A protein surface built largely from strands poses an awkward chemical problem. Its aromatic and aliphatic side chains lie close to charged ones, so a partner must cover the former without burying the latter unpaired. In this case the surface belonged to a SET domain-containing protein from a marine sediment metagenome, and the partner was a 74-residue minibinder.

Target sequence: MADNRDYRVRAFLYIENEGIALGLYDHVLEQKEDAVDINPDTPHAEMRLVEFGDAHIVEYDLAFPPEEQGKARGLFNHSKNINAVKYPDAEEGMQTGYVSLERCGHRIKESCEIIERYDVE

Starting binder: MLKEQLDLLKELGAEIEAAKSLEKDGREYLMAMMKHDGEYFSVGMSYDFEDKDLFSVIREISEERFRKLVRRLR

The predicted pose of the binder on its target:
């Protein structure tokens, strides 16, 4: 049985530093070009940047075809290591949330298996 | 809607020390700082009103980080 399921990356991150939040959001936007539409009946727009008090919430849910596994893993790794993405003037990160990498049924999210989940701190 | 989820946590014995919510573009977002049985948690949620899809994450954090986040949400 060939594993032809899509890779799905999901995240919900509360990020105090605006530069880090914008940087992550821009990175996700770049990866979206190679993402596939998980629900063909509803255009996929599963990425958001929301001002939340003095901080920001970055939320995304993107799926990639099997040939783009590297992009999915790269996005997952970037998000779990968001603290290592520092701007010169940024305070130490006050961010919390999680990111998961999953395998799901092609184009339809009937079944997903979590490959890896990371609680961001 | 997300306040209902917080109320459920309170019924289970959780103490919510700070919470903030926001509604934007058909979704509700919530962050809350929760204590339960001497442990400290951050609670993040979002709810899509059209799809009726609830996303939630509850994670244990250190007391130091909890105190900082409480100050940020107040």
């Amino acid at each position: 049985m060939a594993d032809n399921r899509d890779y799905r990356v999901r995240a919900f991150l509360y990020i105090e530093n605006e530069g880090i939040a914008l940087g992550l959001y821009d990175h996700v936007l770049e990866q979206k070009e190679d993402a596939v539409d998980i629900n063909p009946d509803t255009p996929h727009a599963e990425m958001r940047l929301v001002e939340f008090g003095d901080a920001h919430i970055v939320e995304y849910d993107l799926a990639f075809p099997p040939e783009e596994q590297g992009k999915a893993r790269g996005l997952f790794n970037h998000s779990k290591n968001i603290n290592a993405v520092k701007y010169p003037d940024a305070e130490e990160g006050m961010q919390t949330g999680y990111v998961s990498l999953e395998r799901c049924g092609h184009r339809i999210k009937e079944s997903c298996e979590i490959i890896e989940r990371y609680d961001v701190e | 809607m997300l306040k209902e989820q917080l109320d459920l946590l309170k019924e289970l014995g959780a103490e919510i020390e700070a919470a903030k919510s926001l509604e934007k573009d058909g979704r509700e977002y919530l962050m809350a700082m929760m204590k339960h049985d001497g442990e400290y948690f951050s609670v993040g949620m979002s709810y899509d009103f059209e799809d009726k899809d609830l996303f939630s994450v509850i994670r244990e954090i250190s007391e130091e980080r909890f105190r900082k986040l409480v100050r940020r949400l107040r």

Nothing was measured in a laboratory: every structure and outcome was computed. The starting binder, which was the first running best, could not be placed on the target with confidence.

## Candidate 1: M31Q

Binder M31, on strand 2, had no assignable contacts and became a polar glutamine. The variant's affinity was estimated to be lower than that of the running best. Its placement was also uncertain, leaving no structural explanation.

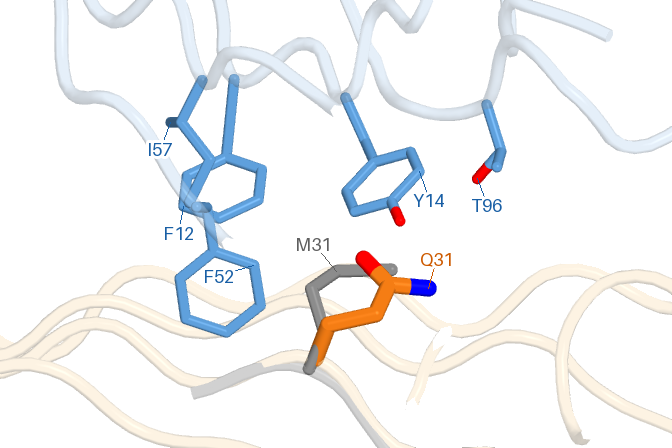
M31Q near target F12, Y14 and F52, with the old side chain gray, the new one orange and target residues blue. Only one of the repeated predictions is pictured each time, with dashes for its possible hydrogen bonds; some don't hold up in repeat predictions, and the text doesn't count them.

## Candidate 2: M31F and M33A

Two methionines on binder strand 2, neither with known partners, were replaced, one by a ring and one by a small side chain. The pair seemed not to matter for predicted binding. No reliable pose emerged, and neither was kept.

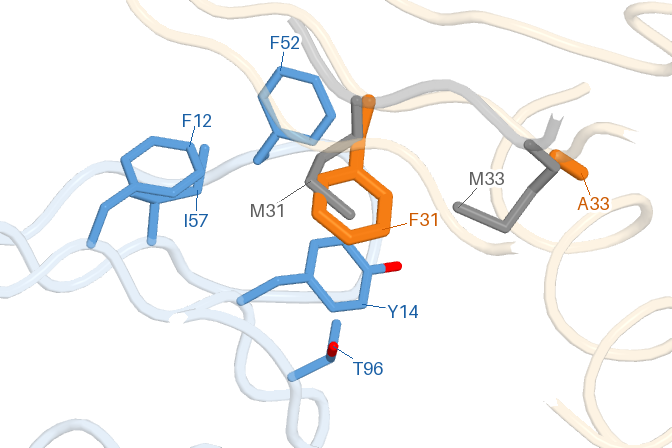
M31F and M33A near target F12, Y14 and F52.

## Candidate 3: Y29W and S62Y

Binder Y29 on strand 2 and S62 in a loop, both without defined contacts, received larger aromatic side chains. Predicted engagement with the target faded. The binder still had no settled position, so the cause was unclear.

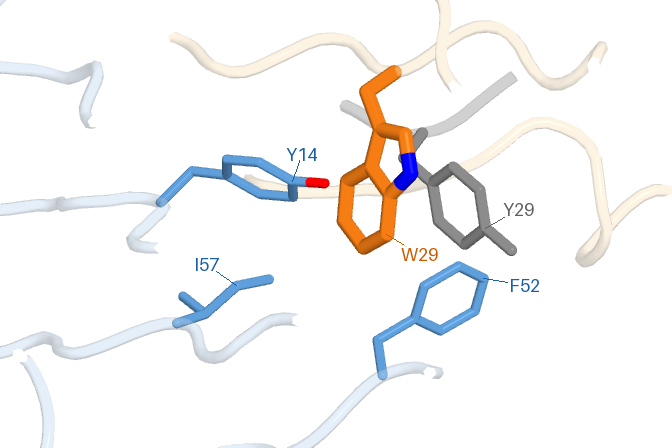
Y29W near target Y14, F52 and I57, with the old binder overlaid on the new pose.

## Candidate 4: K68R

Binder K68, on helix 2, had no established partner. Under K68R, predicted affinity moved upward, giving a new running best. A confident pose appeared, with the arginine forming a salt bridge to target E16 and lying against M94. Since the charge was unchanged, arginine's reach and broad hydrogen-bonding group probably made the difference.

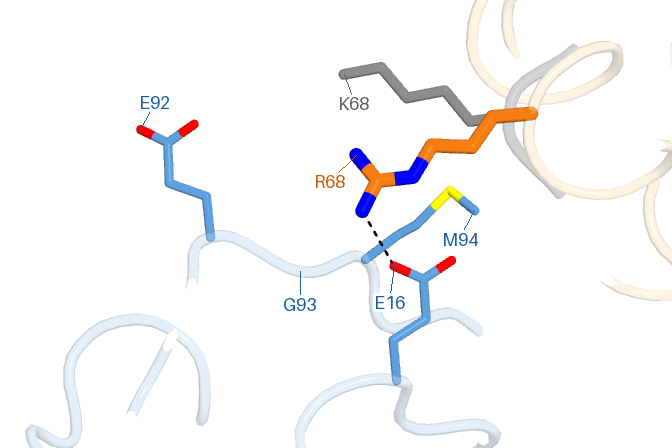
K68R with target E16, G93 and M94.

## Candidate 5: D53S and L73T

Binder D53, on strand 4, made no lasting target contact, while L73, on helix 2, grazed target Y14 and F52. Affinity was estimated to fall below that of the running best. The pose became uncertain. Losing a nonpolar group beside two rings may have hurt, although D53S could have contributed.

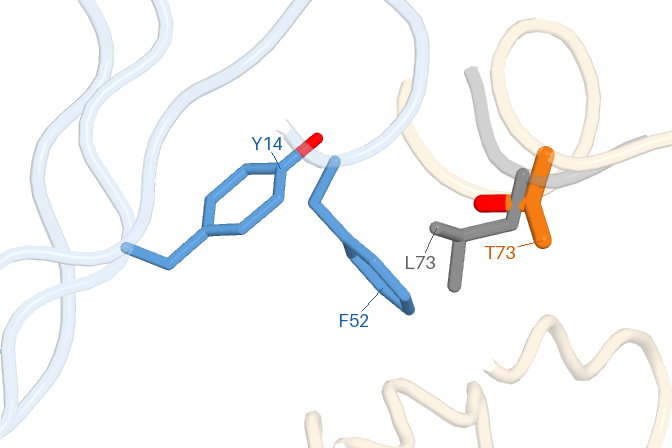
L73T with target Y14 and F52.

## Candidate 6: R65L

Binder R65, on helix 2, rested against target M94 and E121 and hydrogen-bonded to the Q95 backbone. Its replacement seemed to hurt predicted binding severely. No dependable pose remained. Leucine offers no side-chain hydrogen bonds or charge, which this acidic, backbone-exposing patch probably required.

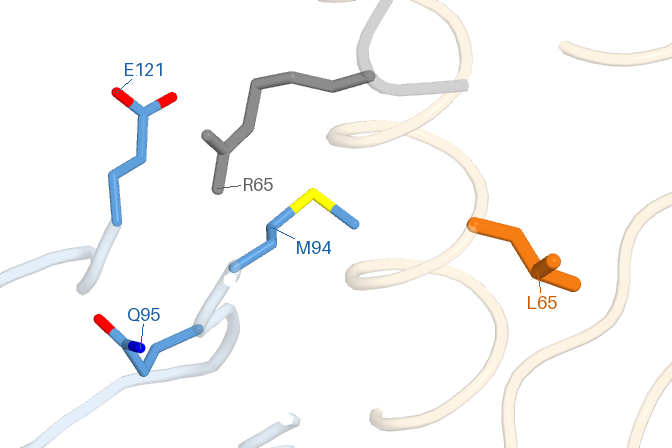
R65L overlaid on the earlier pose, with target M94, Q95 and E121.

## Candidate 7: S21D, M45Y and D51N

Binder S21 (strand 1) brushed target F52, M45 (strand 3) brushed F12, and the loop residue D51 had no steady partner. Modelled engagement weakened. The binder lost its defined placement, which such marginal contacts did little to explain.

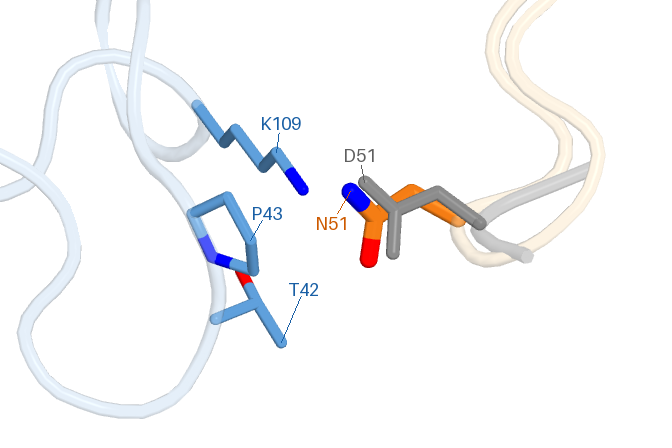
D51N with target T42, P43 and K109.

## Candidate 8: L22K and S46D

Binder L22, on strand 1, lay against target F52, and S46, on strand 3, hydrogen-bonded to target E59. Under these replacements, predicted affinity moved sharply downward. The pose was no longer reliable. An aspartate facing E59 would substitute repulsion for a hydrogen bond, a plausible cause that was not tested alone.

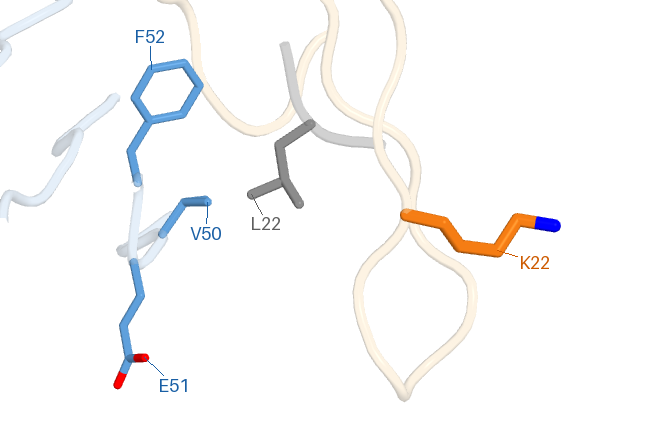
L22K overlaid on the earlier pose, with target V50, E51 and F52.

## Candidate 9: F55Y

Binder F55, on strand 4, packed against target R10, F12 and Y98. The variant's affinity was estimated to be close to that of the running best. Tyrosine kept the same partners, and binder S46 gained contact with F12. The added hydroxyl apparently offered little, and F55 stayed.

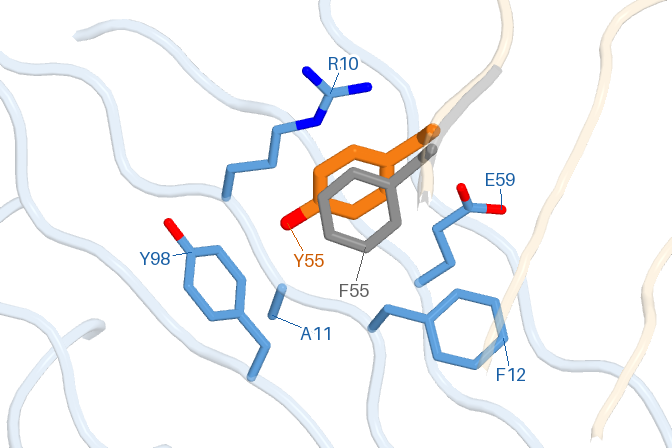
F55Y with target R10, F12 and Y98.

## Candidate 10: K24H and R59P

Binder K24, on strand 1, had no steady partner. The loop residue R59 lay against target D119 and E121, bridging to the latter's charge and hydrogen-bonding to the V120 backbone. The pair seemed to help predicted binding greatly, and both were carried forward.

H24 settled against target V50, and P59 against G97 and D119. Binder D25 gained a salt bridge to target R48 and binder Y29 a hydrogen bond to target E59, while binder K20 left target G53. New packing and a stiffer loop may have outweighed the lost arginine bonds, though neither replacement could be credited separately.

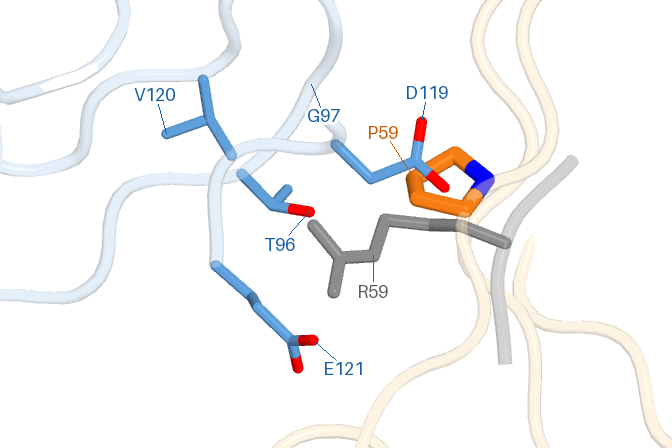
R59P with target G97, D119, V120 and E121.

## Candidate 11: S42L

Binder S42, on strand 3, only just reached target T96. With leucine there, predicted engagement faded. L42 merely skimmed T96 and G97. Binder D53 gained a salt bridge to target K109, but binder D25 and R72 lost their bonds to target R48 and the D54 backbone. The added bulk perhaps shifted the binder without finding useful packing.

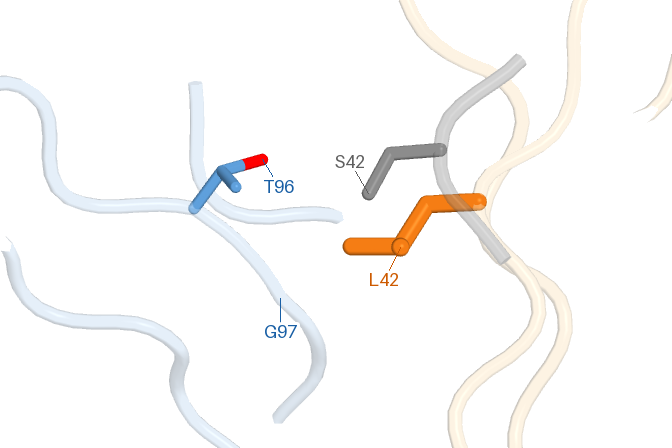
S42L with target T96 and G97.

## Candidate 12: L22I, S46T and R68Q

Binder L22 covered target F52, S46 bonded to target E59, and R68 held target E16 and M94. Under the three replacements, computed affinity dropped steeply. No trustworthy pose survived. Glutamine could not form the E16 salt bridge, but the two beta-branched substitutes may also have fitted poorly.

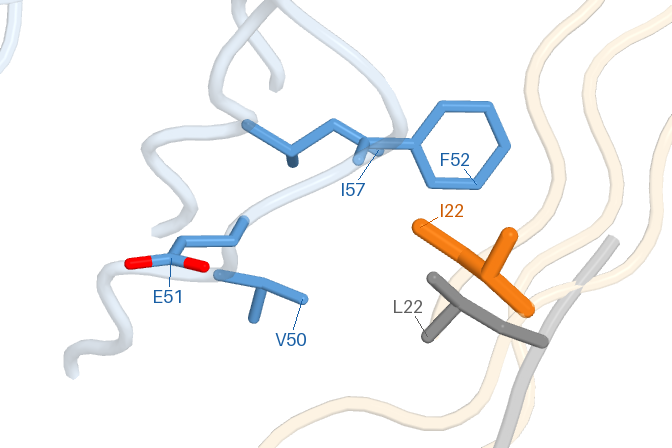
L22I overlaid on the earlier pose, with target V50, E51 and F52.

## Candidate 13: Y29D, M31W and M45E

Binder Y29 covered target V50, F52 and I57 and hydrogen-bonded to E59. Binder M31 sat among target F12, Y14 and F52, and M45 grazed F12. Affinity was estimated to be far below that of the running best, and placement became uncertain. Two acids near a hydrophobic patch, one also close to E59, and a bulky tryptophan were all plausible liabilities.

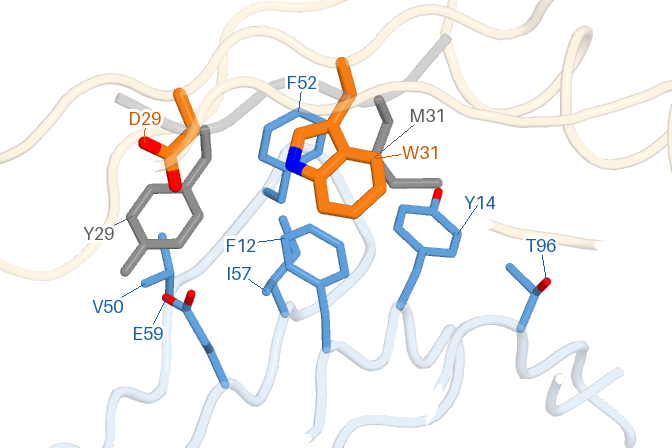
M31W and Y29D overlaid on the earlier pose, with target F12, Y14, F52 and E59.

## Candidate 14: L22K, M31V and R68M

Binder L22 touched target F52, M31 met F12, Y14 and F52, and R68 engaged E16 and M94. Together the replacements seemed to help predicted binding, and all three entered the running best.

K22 kept F52 and added a hydrogen bond to the target E51 backbone, which cast more suspicion on S46D in candidate 8. V31 retained the three rings and added I57, while M68 kept only M94. Binder S42 bonded to target T96 and binder R65 to target E121, although binder R72 released the D54 backbone. These gains apparently compensated for the missing E16 salt bridge.

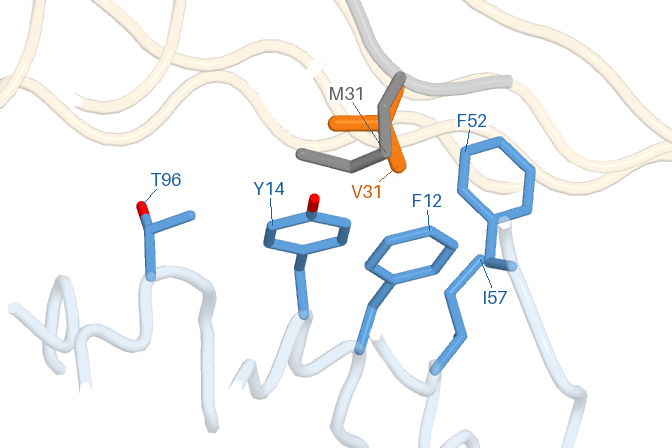
M31V with target F12, Y14, F52 and I57.

## Candidate 15: L30M

Binder L30, on strand 2, made only glancing contact with target F12 and F52. Predicted engagement remained steady. Methionine was equally peripheral, which probably explained the indifference, and leucine was retained.

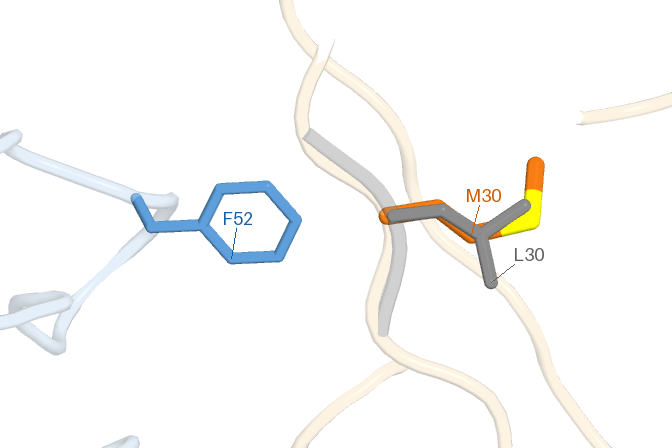
L30M with target F52.

## Candidate 16: S42L and M68R

Binder S42 now packed against and hydrogen-bonded to target T96, while M68 rested on M94. Under this pair, predicted affinity moved upward, and both were adopted.

L42 packed against target Y14 and T96. R68 restored the E16 salt bridge and bonded to the G93 backbone. Binder S62 gained hydrogen bonds to target E121, while binder R65 lost its E121 salt bridge and M94 contact, and binder F55 left target F12. Unlike in candidate 11, leucine reached Y14, perhaps because the smaller V31 left room. The arginine might nevertheless have supplied the whole gain.

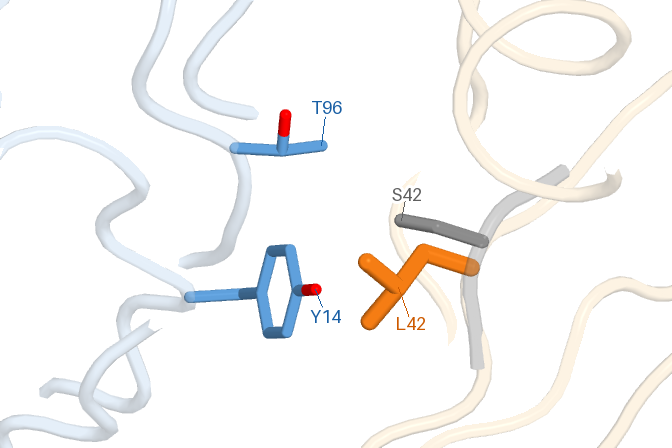
S42L with target Y14 and T96.

## Candidate 17: L30I and E60H

Binder L30 grazed target F12 and F52, and the loop residue E60 bonded through its backbone to target D119. Affinity was estimated to be much lower than that of the running best.

I30 brushed only F12, and H60 lost the D119 bond, scarcely reaching E121. Binder V57 left target F12 and Y98, and P59 left G97. New contacts from binder S56 to target Y98 and R117, and from binder Y29 to F12, apparently did not compensate. A displaced loop was a plausible cause, though either replacement could have been responsible.

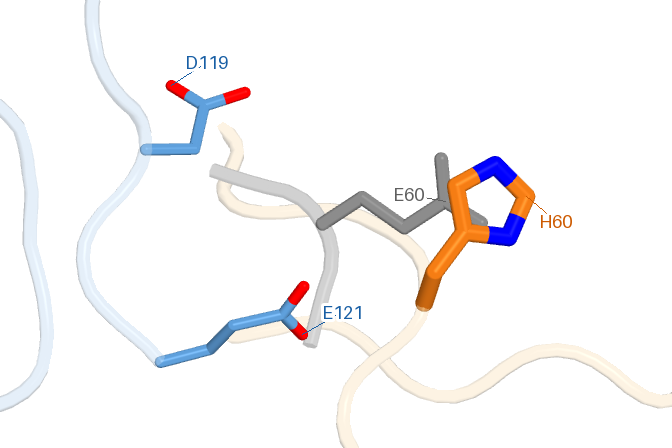
E60H with target D119 and E121.

## What the predictions favored

Candidate 16 was the best design overall, with a confidently modelled interface and far better predicted binding than the start. It carried L22K, K24H, M31V, S42L, R59P and K68R.

Final binder: MLKEQLDLLKELGAEIEAAKSKEHDGREYLVAMMKHDGEYFLVGMSYDFEDKDLFSVIPEISEERFRRLVRRLR

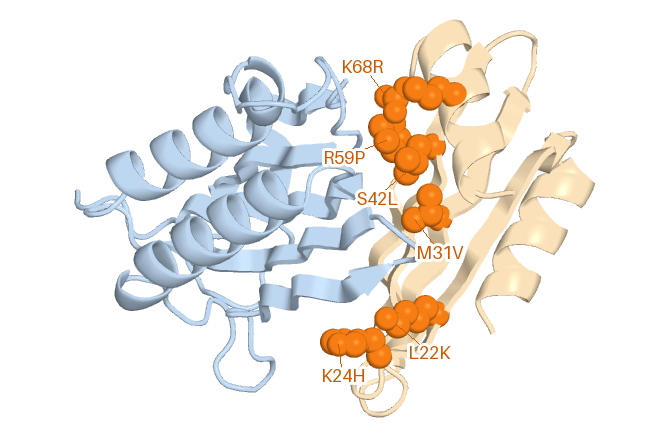
The final complex, with the target pale blue, the binder pale orange and the changed side chains as orange spheres.

The predictions favored nonpolar cover over target F12, Y14, V50, F52, I57 and Y98. The binder supplied it with tyrosine at 29, compact valines at 31 and 57, either phenylalanine or tyrosine at 55, and leucines at 69 and 73. Leucine at 42 suited only the later setting. Lysine at 22 and histidine at 24 lined the edge of this patch.

Around it, the models favored polar partners for the target's acids and exposed backbone. Binder R27, Y29 and S46 met target E59, and binder R68 and R72 met target E16. Binder R65 bonded to the target loop from G93 to T96, while the binder loop containing P59, E60 and S62 followed target D119 and E121. The clearest single-replacement evidence supported arginine over leucine at 65 and over lysine at 68, although methionine at 68 was tolerated in one combination.

The predictions argued against stripping R65 of its polar group and, less certainly because the replacements came in groups, against acids facing target E59 or the aromatic patch, and against disturbing the binder loop at position 60.